The starting design was an antibody Fv set against a NIPSNAP domain-containing protein from Gammaproteobacteria.

Target sequence: MKQLRIYTLKDKNTAETYFHHHWPKHLISLPKFGIFINNVYLGTDDQASQVIAIVTLPDGCDPHALNQEYMRSEEFKADMEGFDISGIIRVEEISLETTLF

Starting design: VH: EVQLVESGGGLVQPGGSLRLSCAASGFEFIFAHIHWVRQSPGKGLEWVARIEPFDEKTRYADSVKGRFTISADTSKNTAYLQMNSLRAEDTAIYYCSRYVVGPDGDISYWGQGTLVTVSS VL: DIQMTQSPILLSASVGDRVTITCRASQDIDDELAWYQQRTNGSPRLLIYSASNLASGVPSRFSGSRSGTDFTLTISSLQPEDEADYYCQQEYSDVITFGAGTKVEIK

Computed backbone of the complex, before any changes:
Amino acid sequence: MKQLRIYTLKDKNTAETYFHHHWPKHLISLPKFGIFINNVYLGTDDQASQVIAIVTLPDGCDPHALNQEYMRSEEFKADMEGFDISGIIRVEEISLETTLF
Amino acid sequence: EVQLVESGGGLVQPGGSLRLSCAASGFEFIFAHIHWVRQSPGKGLEWVARIEPFDEKTRYADSVKGRFTISADTSKNTAYLQMNSLRAEDTAIYYCSRYVVGPDGDISYWGQGTLVTVSS
Amino acid sequence: DIQMTQSPILLSASVGDRVTITCRASQDIDDELAWYQQRTNGSPRLLIYSASNLASGVPSRFSGSRSGTDFTLTISSLQPEDEADYYCQQEYSDVITFGAGTKVEIK
Repeated sequence: MKQLRIYTLKDKNTAETYFHHHWPKHLISLPKFGIFINNVYLGTDDQASQVIAIVTLPDGCDPHALNQEYMRSEEFKADMEGFDISGIIRVEEISLETTLF
Repeated sequence: EVQLVESGGGLVQPGGSLRLSCAASGFEFIFAHIHWVRQSPGKGLEWVARIEPFDEKTRYADSVKGRFTISADTSKNTAYLQMNSLRAEDTAIYYCSRYVVGPDGDISYWGQGTLVTVSS
Repeated sequence: DIQMTQSPILLSASVGDRVTITCRASQDIDDELAWYQQRTNGSPRLLIYSASNLASGVPSRFSGSRSGTDFTLTISSLQPEDEADYYCQQEYSDVITFGAGTKVEIK
């Protein structure tokens, strides 16, 4: 099942730090939870404080429960070392049915 | 929308115990900083405690240290304030609150408060 | 703990008046001071953060300033809805402290 994830950060610089320094670490840690990363984007203009990811979750999982397990994990804590976690203001999870292509 | 709802207030005798709850919705609870702030007629606003649910870091005002414990249950998006060895001076309305840094300016969110009365 | 000395305790003014409330910190706290408004039977509302920045949705008649350890909240033209209690708050240290409050009344 595919899911769109939107991370809203407190400002543009925080979004750039999250995208450039911390998200590459998630590329290693997320698969350990069965989560495949299709792509990760840094927003621009009015969305410059946002990082956007498209992921594929395991069949039959509870998406919210899996995300909560990941965000409480030692793997995620290690990925976020040196980052002010309060700079993540909101995380939106949008389930996606299918793709056009 | 962001909501914070306090509950668990009531009348308790000196030396007694009470647990307050702060049910949160509309934001990512695990990444927030959650505060308890109390208000009494004689003292105005007084900060009580803070928790960072992500790494469970806590801070306490000196007036409550050793007597009160703040905690969080991220599976329920709820913060708690366990109040032990209550004194008359702990009588107050207890608010939970969250402060948000934002691109269009900062915002604070507060619940409606829950009344704790410590009296013989 | 950092003591916040707020004055006056009570201020009575007319609609349209310029109102000034002061708060003095017992030590240097940089710009880490906020101002809160609380109307009767309401919860506190953030007005000013970082000494001089206007919070989201707050009218421009509110402003804040700093001179050393002295901080000022100004209401440029008092409105009837500004009748409230006002508190300064520091978060420079891990132990947050508030001023004792200023009651603003419309006369």

Numbering runs sequentially along each chain, and residues marked heavy or light are the antibody's. All structures and binding effects here come from prediction, not measurement.

The heavy chain made the contacts. In CDR-H1, heavy F31 nestled among target M71, F76, I85, I88 and V91, heavy I30 met M71 and R72, and heavy H33 met S86. Heavy E28 hydrogen-bonded to target Q68 and touched V91. In CDR-H2, heavy F54 lay against target F76, K77 and I85, while heavy V101 in CDR-H3 reached K10.

## Mutant 1: heavy I30F

Heavy I30F sent computed binding down. Isoleucine had rested against target M71 and R72, and the phenylalanine version could not be placed reliably, leaving the cause unclear.

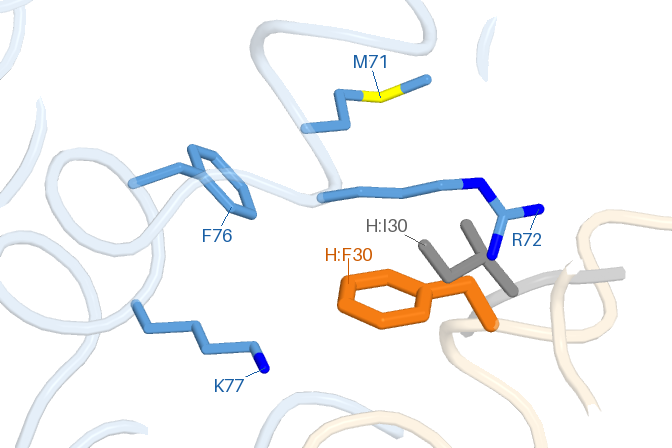
Heavy I30F near target M71 and R72, with the old side chain gray, the new one orange and target residues blue. Here and below, any dashes link polar atoms that lie close in one sampled model; the text counts only contacts that most of the models share.

## Mutant 2: light N53D

With light N53D, computed binding stayed about level. Neither residue made lasting contact from CDR-L2, so the added charge probably had little to act on.

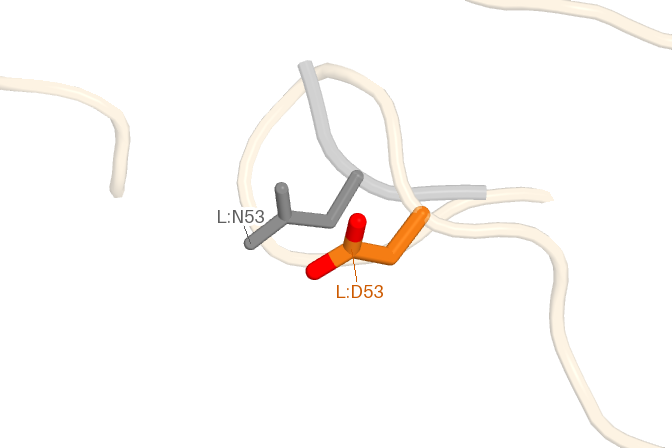
Light N53D, with no target residue close enough to draw.

## Mutant 3: heavy F31V, G102V

Heavy F31V with G102V underperformed in silico, and its placement was uncertain. Valine may be too short for the hydrophobic patch heavy F31 had covered, though replacing the flexible glycine, which grazed target K10, could also have mattered.

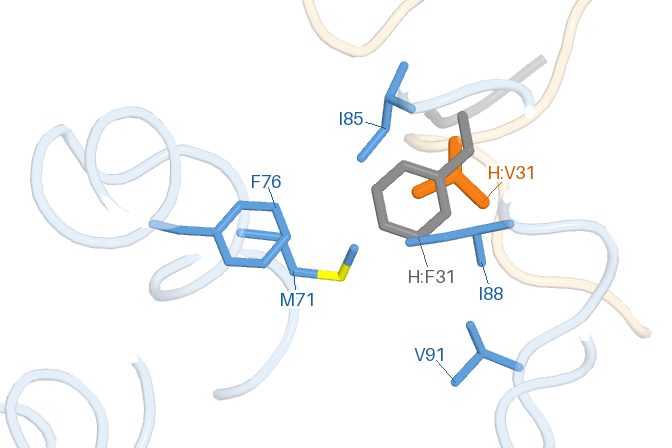
Heavy F31V beside target M71, F76, I85, I88 and V91.

## Mutant 4: heavy F31P, F54L, R98F

Computed binding fell with heavy F31P, F54L and R98F. No dependable complex emerged. Both rings contacting target F76 and I85 had been removed, a plausible cause that could not be separated from replacing the arginine near I89.

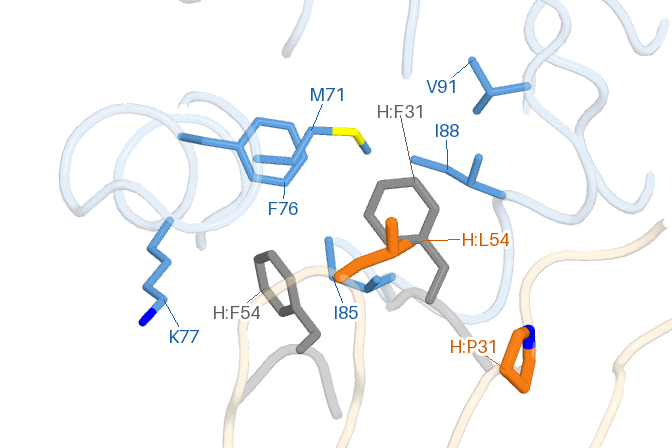
Heavy F54L and F31P near target M71, F76, K77 and I85.

## Mutant 5: heavy I107F

Heavy I107F outperformed the start in silico and became the running best. Neither side chain touched the target consistently, but heavy P103 gained contacts with target K10 and S49. The ring may have helped indirectly by repositioning CDR-H3.

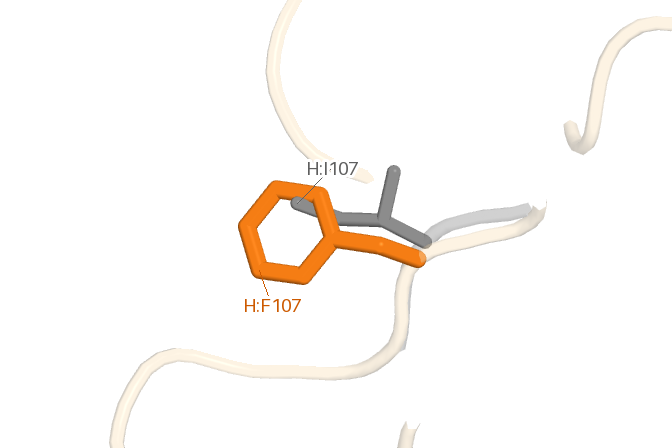
Heavy I107F, with no target residue within drawing range.

## Mutant 6: heavy E28Y

The swap heavy E28Y lowered computed binding. Tyrosine gave up the hydrogen bond to target Q68, made one to E93, kept V91 and reached H64 and M71, while heavy P103 picked up T8. These extra contacts did not explain the decline.

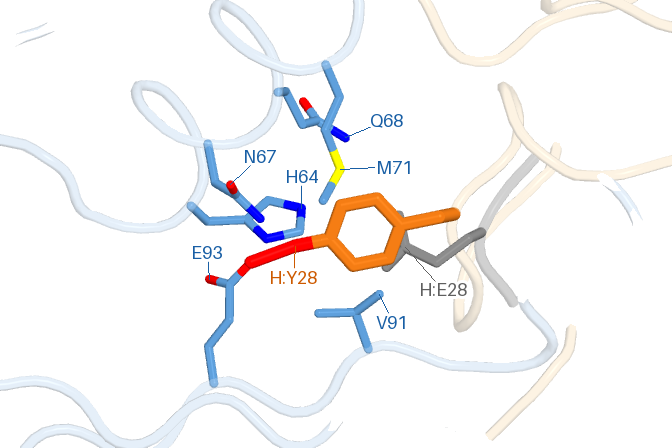
Heavy E28Y among target H64, Q68, M71, V91 and E93.

## Mutant 7: heavy I30F, D55E, V101Q

Computed binding went up sharply with heavy I30F, D55E and V101Q, making this the running best. Heavy F30 kept the contact with target R72. Heavy Q101 formed a backbone hydrogen bond to K10, which valine had only brushed, and heavy E55 came near the like-charged D84.

Elsewhere, heavy E28 traded target Q68 for a backbone-to-backbone hydrogen bond with the strand residue I89. Heavy E56 gained a salt bridge to K77 and framework heavy T74 a hydrogen bond to R72, while heavy P103 left K10 and S49. The new polar links probably helped, but no single swap could be credited. Heavy I30F had hurt when made alone in the starting design, so its setting may matter.

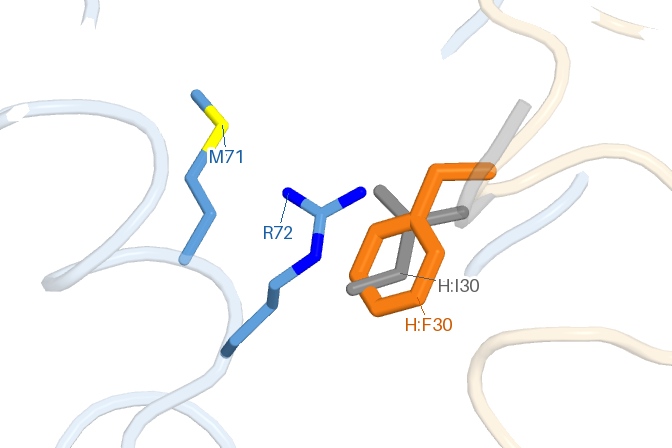
Heavy I30F beside target M71 and R72.

## Mutant 8: heavy F27D, F31R, P103E

Heavy F27D, F31R and P103E underperformed the running best by a wide margin in silico. The complex could not be modelled with confidence. Charges had replaced nonpolar residues near target I89, in the hydrophobic patch and beside the acidic D11, and any of them could have clashed chemically.

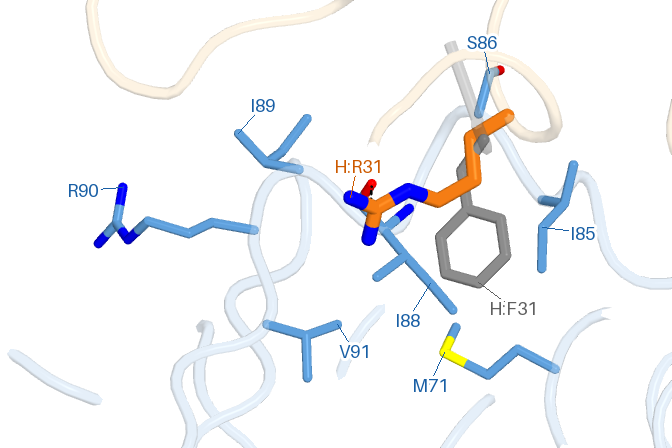
Heavy F31R near target M71, I85, S86 and I88.

## Mutant 9: heavy R98W, S108N

Together, heavy R98W and S108N raised computed binding and gave a new running best. Tryptophan settled against target I89, which arginine had only skimmed, and the close approach of heavy E55 to target D84 disappeared. Heavy 108 had no stable contact either way. A broad ring suits an isoleucine partner, making tryptophan the likelier contributor, although neither swap was tested alone.

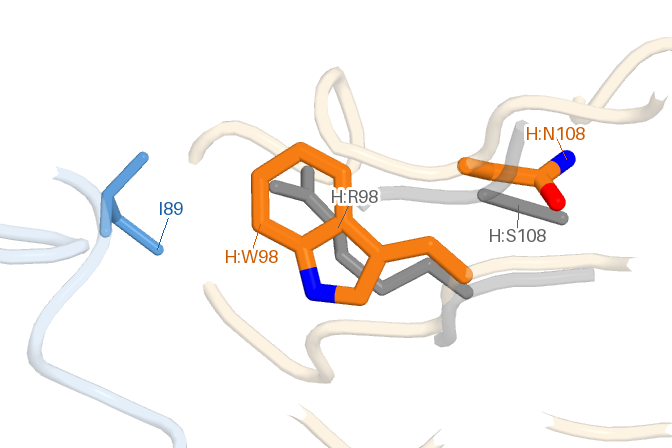
Heavy R98W and S108N, with target I89.

## Mutant 10: heavy E28Q, F107L

Computed binding dropped steeply for heavy E28Q with F107L. Glutamine kept the backbone bond to target I89 and the contact with V91, but no longer packed against I89 or R90, whose positive charge may favor glutamate. Heavy F107 had by now come to lie against K10 and I89, and leucine held neither. Heavy Q101 also lost its hydrogen bond to K10, and heavy P103 left D11.

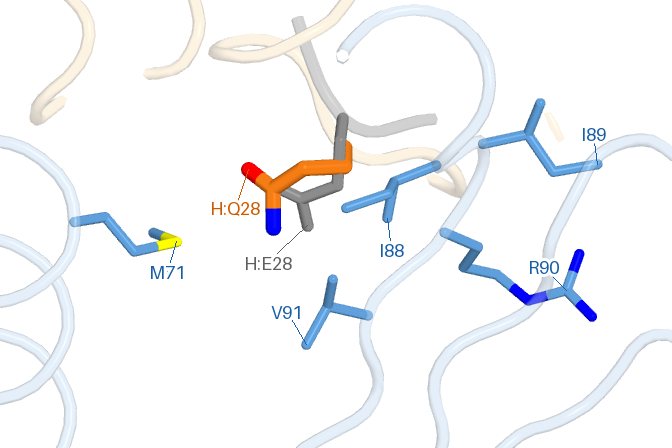
Heavy E28Q alongside target I89, R90 and V91.

## Mutant 11: heavy E28K, F107Y

Pairing heavy E28K with F107Y drove computed binding far down, with no trustworthy placement. Lysine may have been repelled by target R90, or tyrosine's hydroxyl may have fitted poorly near K10 and I89.

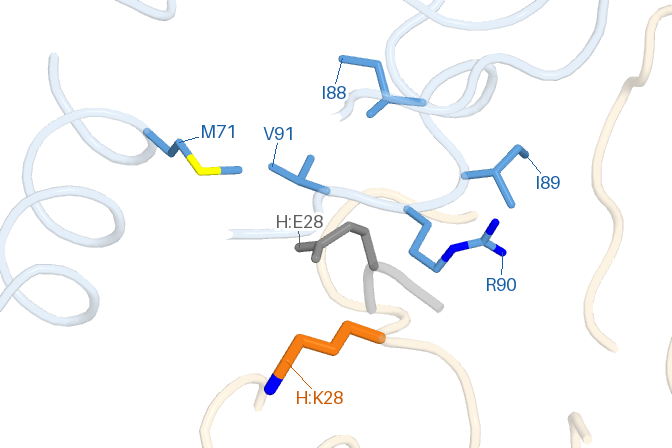
Heavy E28K laid onto the earlier design's pose, near target I89, R90 and V91.

## Mutant 12: heavy F107I

The reversion heavy F107I underperformed badly in silico. Isoleucine lost the ring's contacts with target K10 and I89, and heavy Q101 again lost its bond to K10. This lone swap suggested that phenylalanine both supplied packing and steadied the loop.

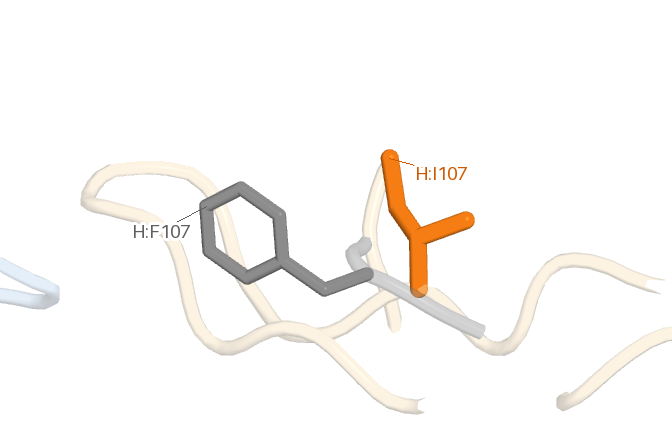
Heavy F107I with the old binder laid onto the new pose and no target residue near enough to draw.

## Mutant 13: heavy E55T

Under heavy E55T, computed binding went down heavily. Glutamate had leaned on target I85, and threonine did not. Heavy Q101 gained contacts with K10, but the heavy E56 salt bridge vanished, as did the links from heavy E28's backbone and heavy W98 to I89. Glutamate's length may have helped seat the wider interface.

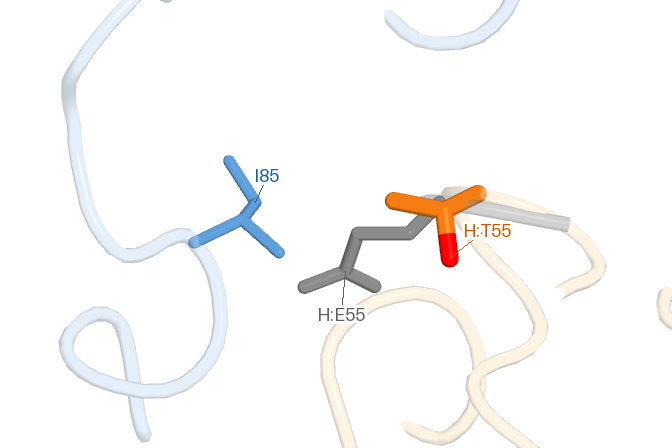
Heavy E55T next to target I85.

## Mutant 14: heavy F27L

A large fall in computed binding followed heavy F27L. Both residues merely grazed target I89, so direct contact explained little. However, heavy D104 replaced heavy P103 against target D11, bringing like charges together. The ring may have supported the neighboring loops.

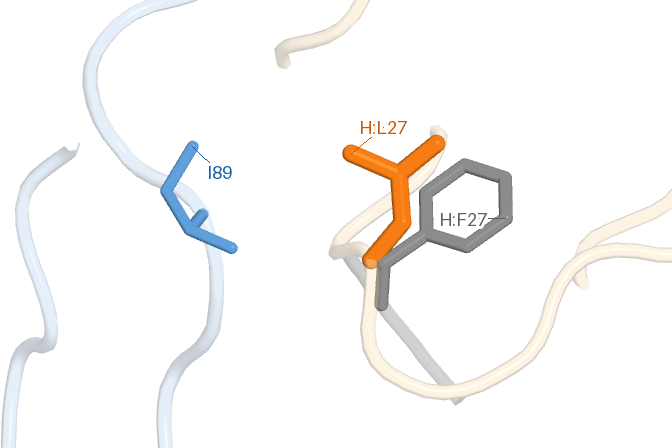
Heavy F27L near target I89.

## Mutant 15: heavy W98D

Heavy W98D substantially underperformed in silico. Aspartate exchanged contact with target I89 for a salt bridge to R90, and the antibody shifted. Heavy E28's backbone bond moved from I89 to V91, with its charge now near E93, while heavy F54 and E56 both lost K77. The new salt bridge apparently could not repay those losses.

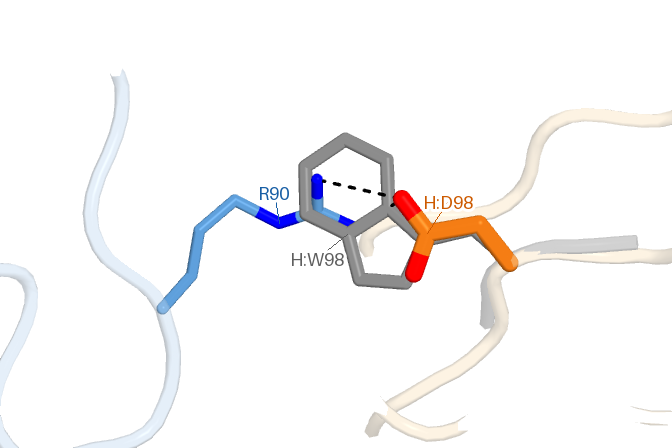
Heavy W98D and target R90, with the old binder laid onto the new pose.

## Mutant 16: heavy F30P, F54E, P103M

With heavy F30P, F54E and P103M, computed binding sank a long way. No convincing arrangement was found. Removing the rings that met target M71, R72, F76, K77 and I85 was a likely cost, though losing the rigid proline beside D11 may have contributed.

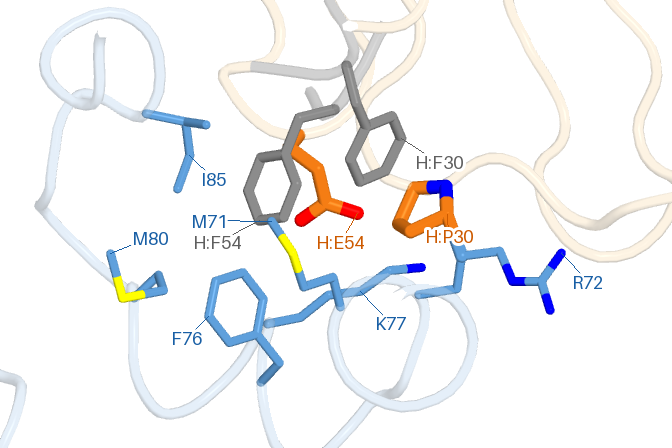
Heavy F54E and F30P near target M71, R72, F76, K77 and I85.

## Mutant 17: heavy E28T, F31S

Heavy E28T plus F31S cut computed binding severely and left the binding position unresolved. Small polar serine probably could not cover the hydrophobic patch, and threonine lacked glutamate's reach and charge beside target R90.

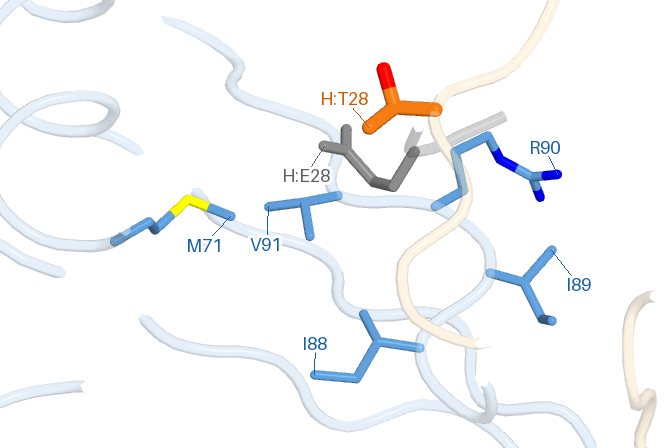
Heavy E28T laid onto the earlier design's pose, near target I89, R90 and V91.

## What this target wants

The overall best was mutant 9, carrying heavy I30F, D55E, R98W, V101Q, I107F and S108N. It far outperformed the start in silico, with a confidently modelled interface.

Final design: VH: EVQLVESGGGLVQPGGSLRLSCAASGFEFFFAHIHWVRQSPGKGLEWVARIEPFEEKTRYADSVKGRFTISADTSKNTAYLQMNSLRAEDTAIYYCSWYVQGPDGDFNYWGQGTLVTVSS VL: DIQMTQSPILLSASVGDRVTITCRASQDIDDELAWYQQRTNGSPRLLIYSASNLASGVPSRFSGSRSGTDFTLTISSLQPEDEADYYCQQEYSDVITFGAGTKVEIK

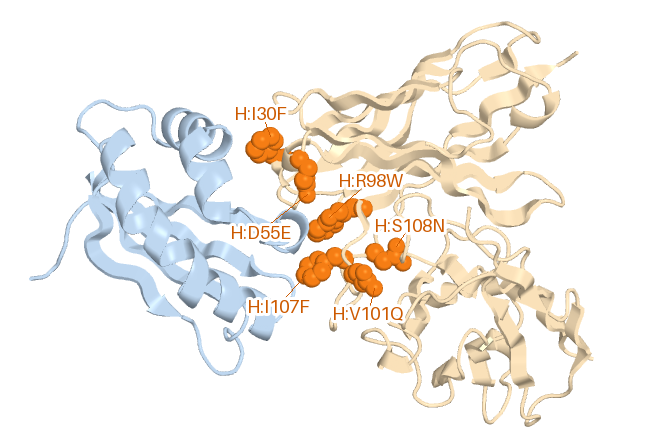
The final complex, with the target pale blue, the binder pale orange and side chains that differ from the start as orange spheres.

The predictions favored aromatic cover for the target's hydrophobic patch: heavy F31 against M71, F76, I85 and I88, and heavy F54 against F76, K77 and I85. Every mutant replacing either fared worse, though always alongside other swaps. Single swaps gave firmer support for heavy W98 against target I89, heavy F107 against K10 and I89, heavy F27 nearby, and the long heavy E55 beside I85.

Around this packing, the favored design held polar links from heavy E28's backbone to target I89, heavy E56 to K77, heavy T74 to R72 and heavy Q101 to K10. The predictions argued against shrinking the rings at heavy 27, 31, 54, 98 and 107, replacing heavy E28, or gaining a salt bridge at the expense of the fit around target I89.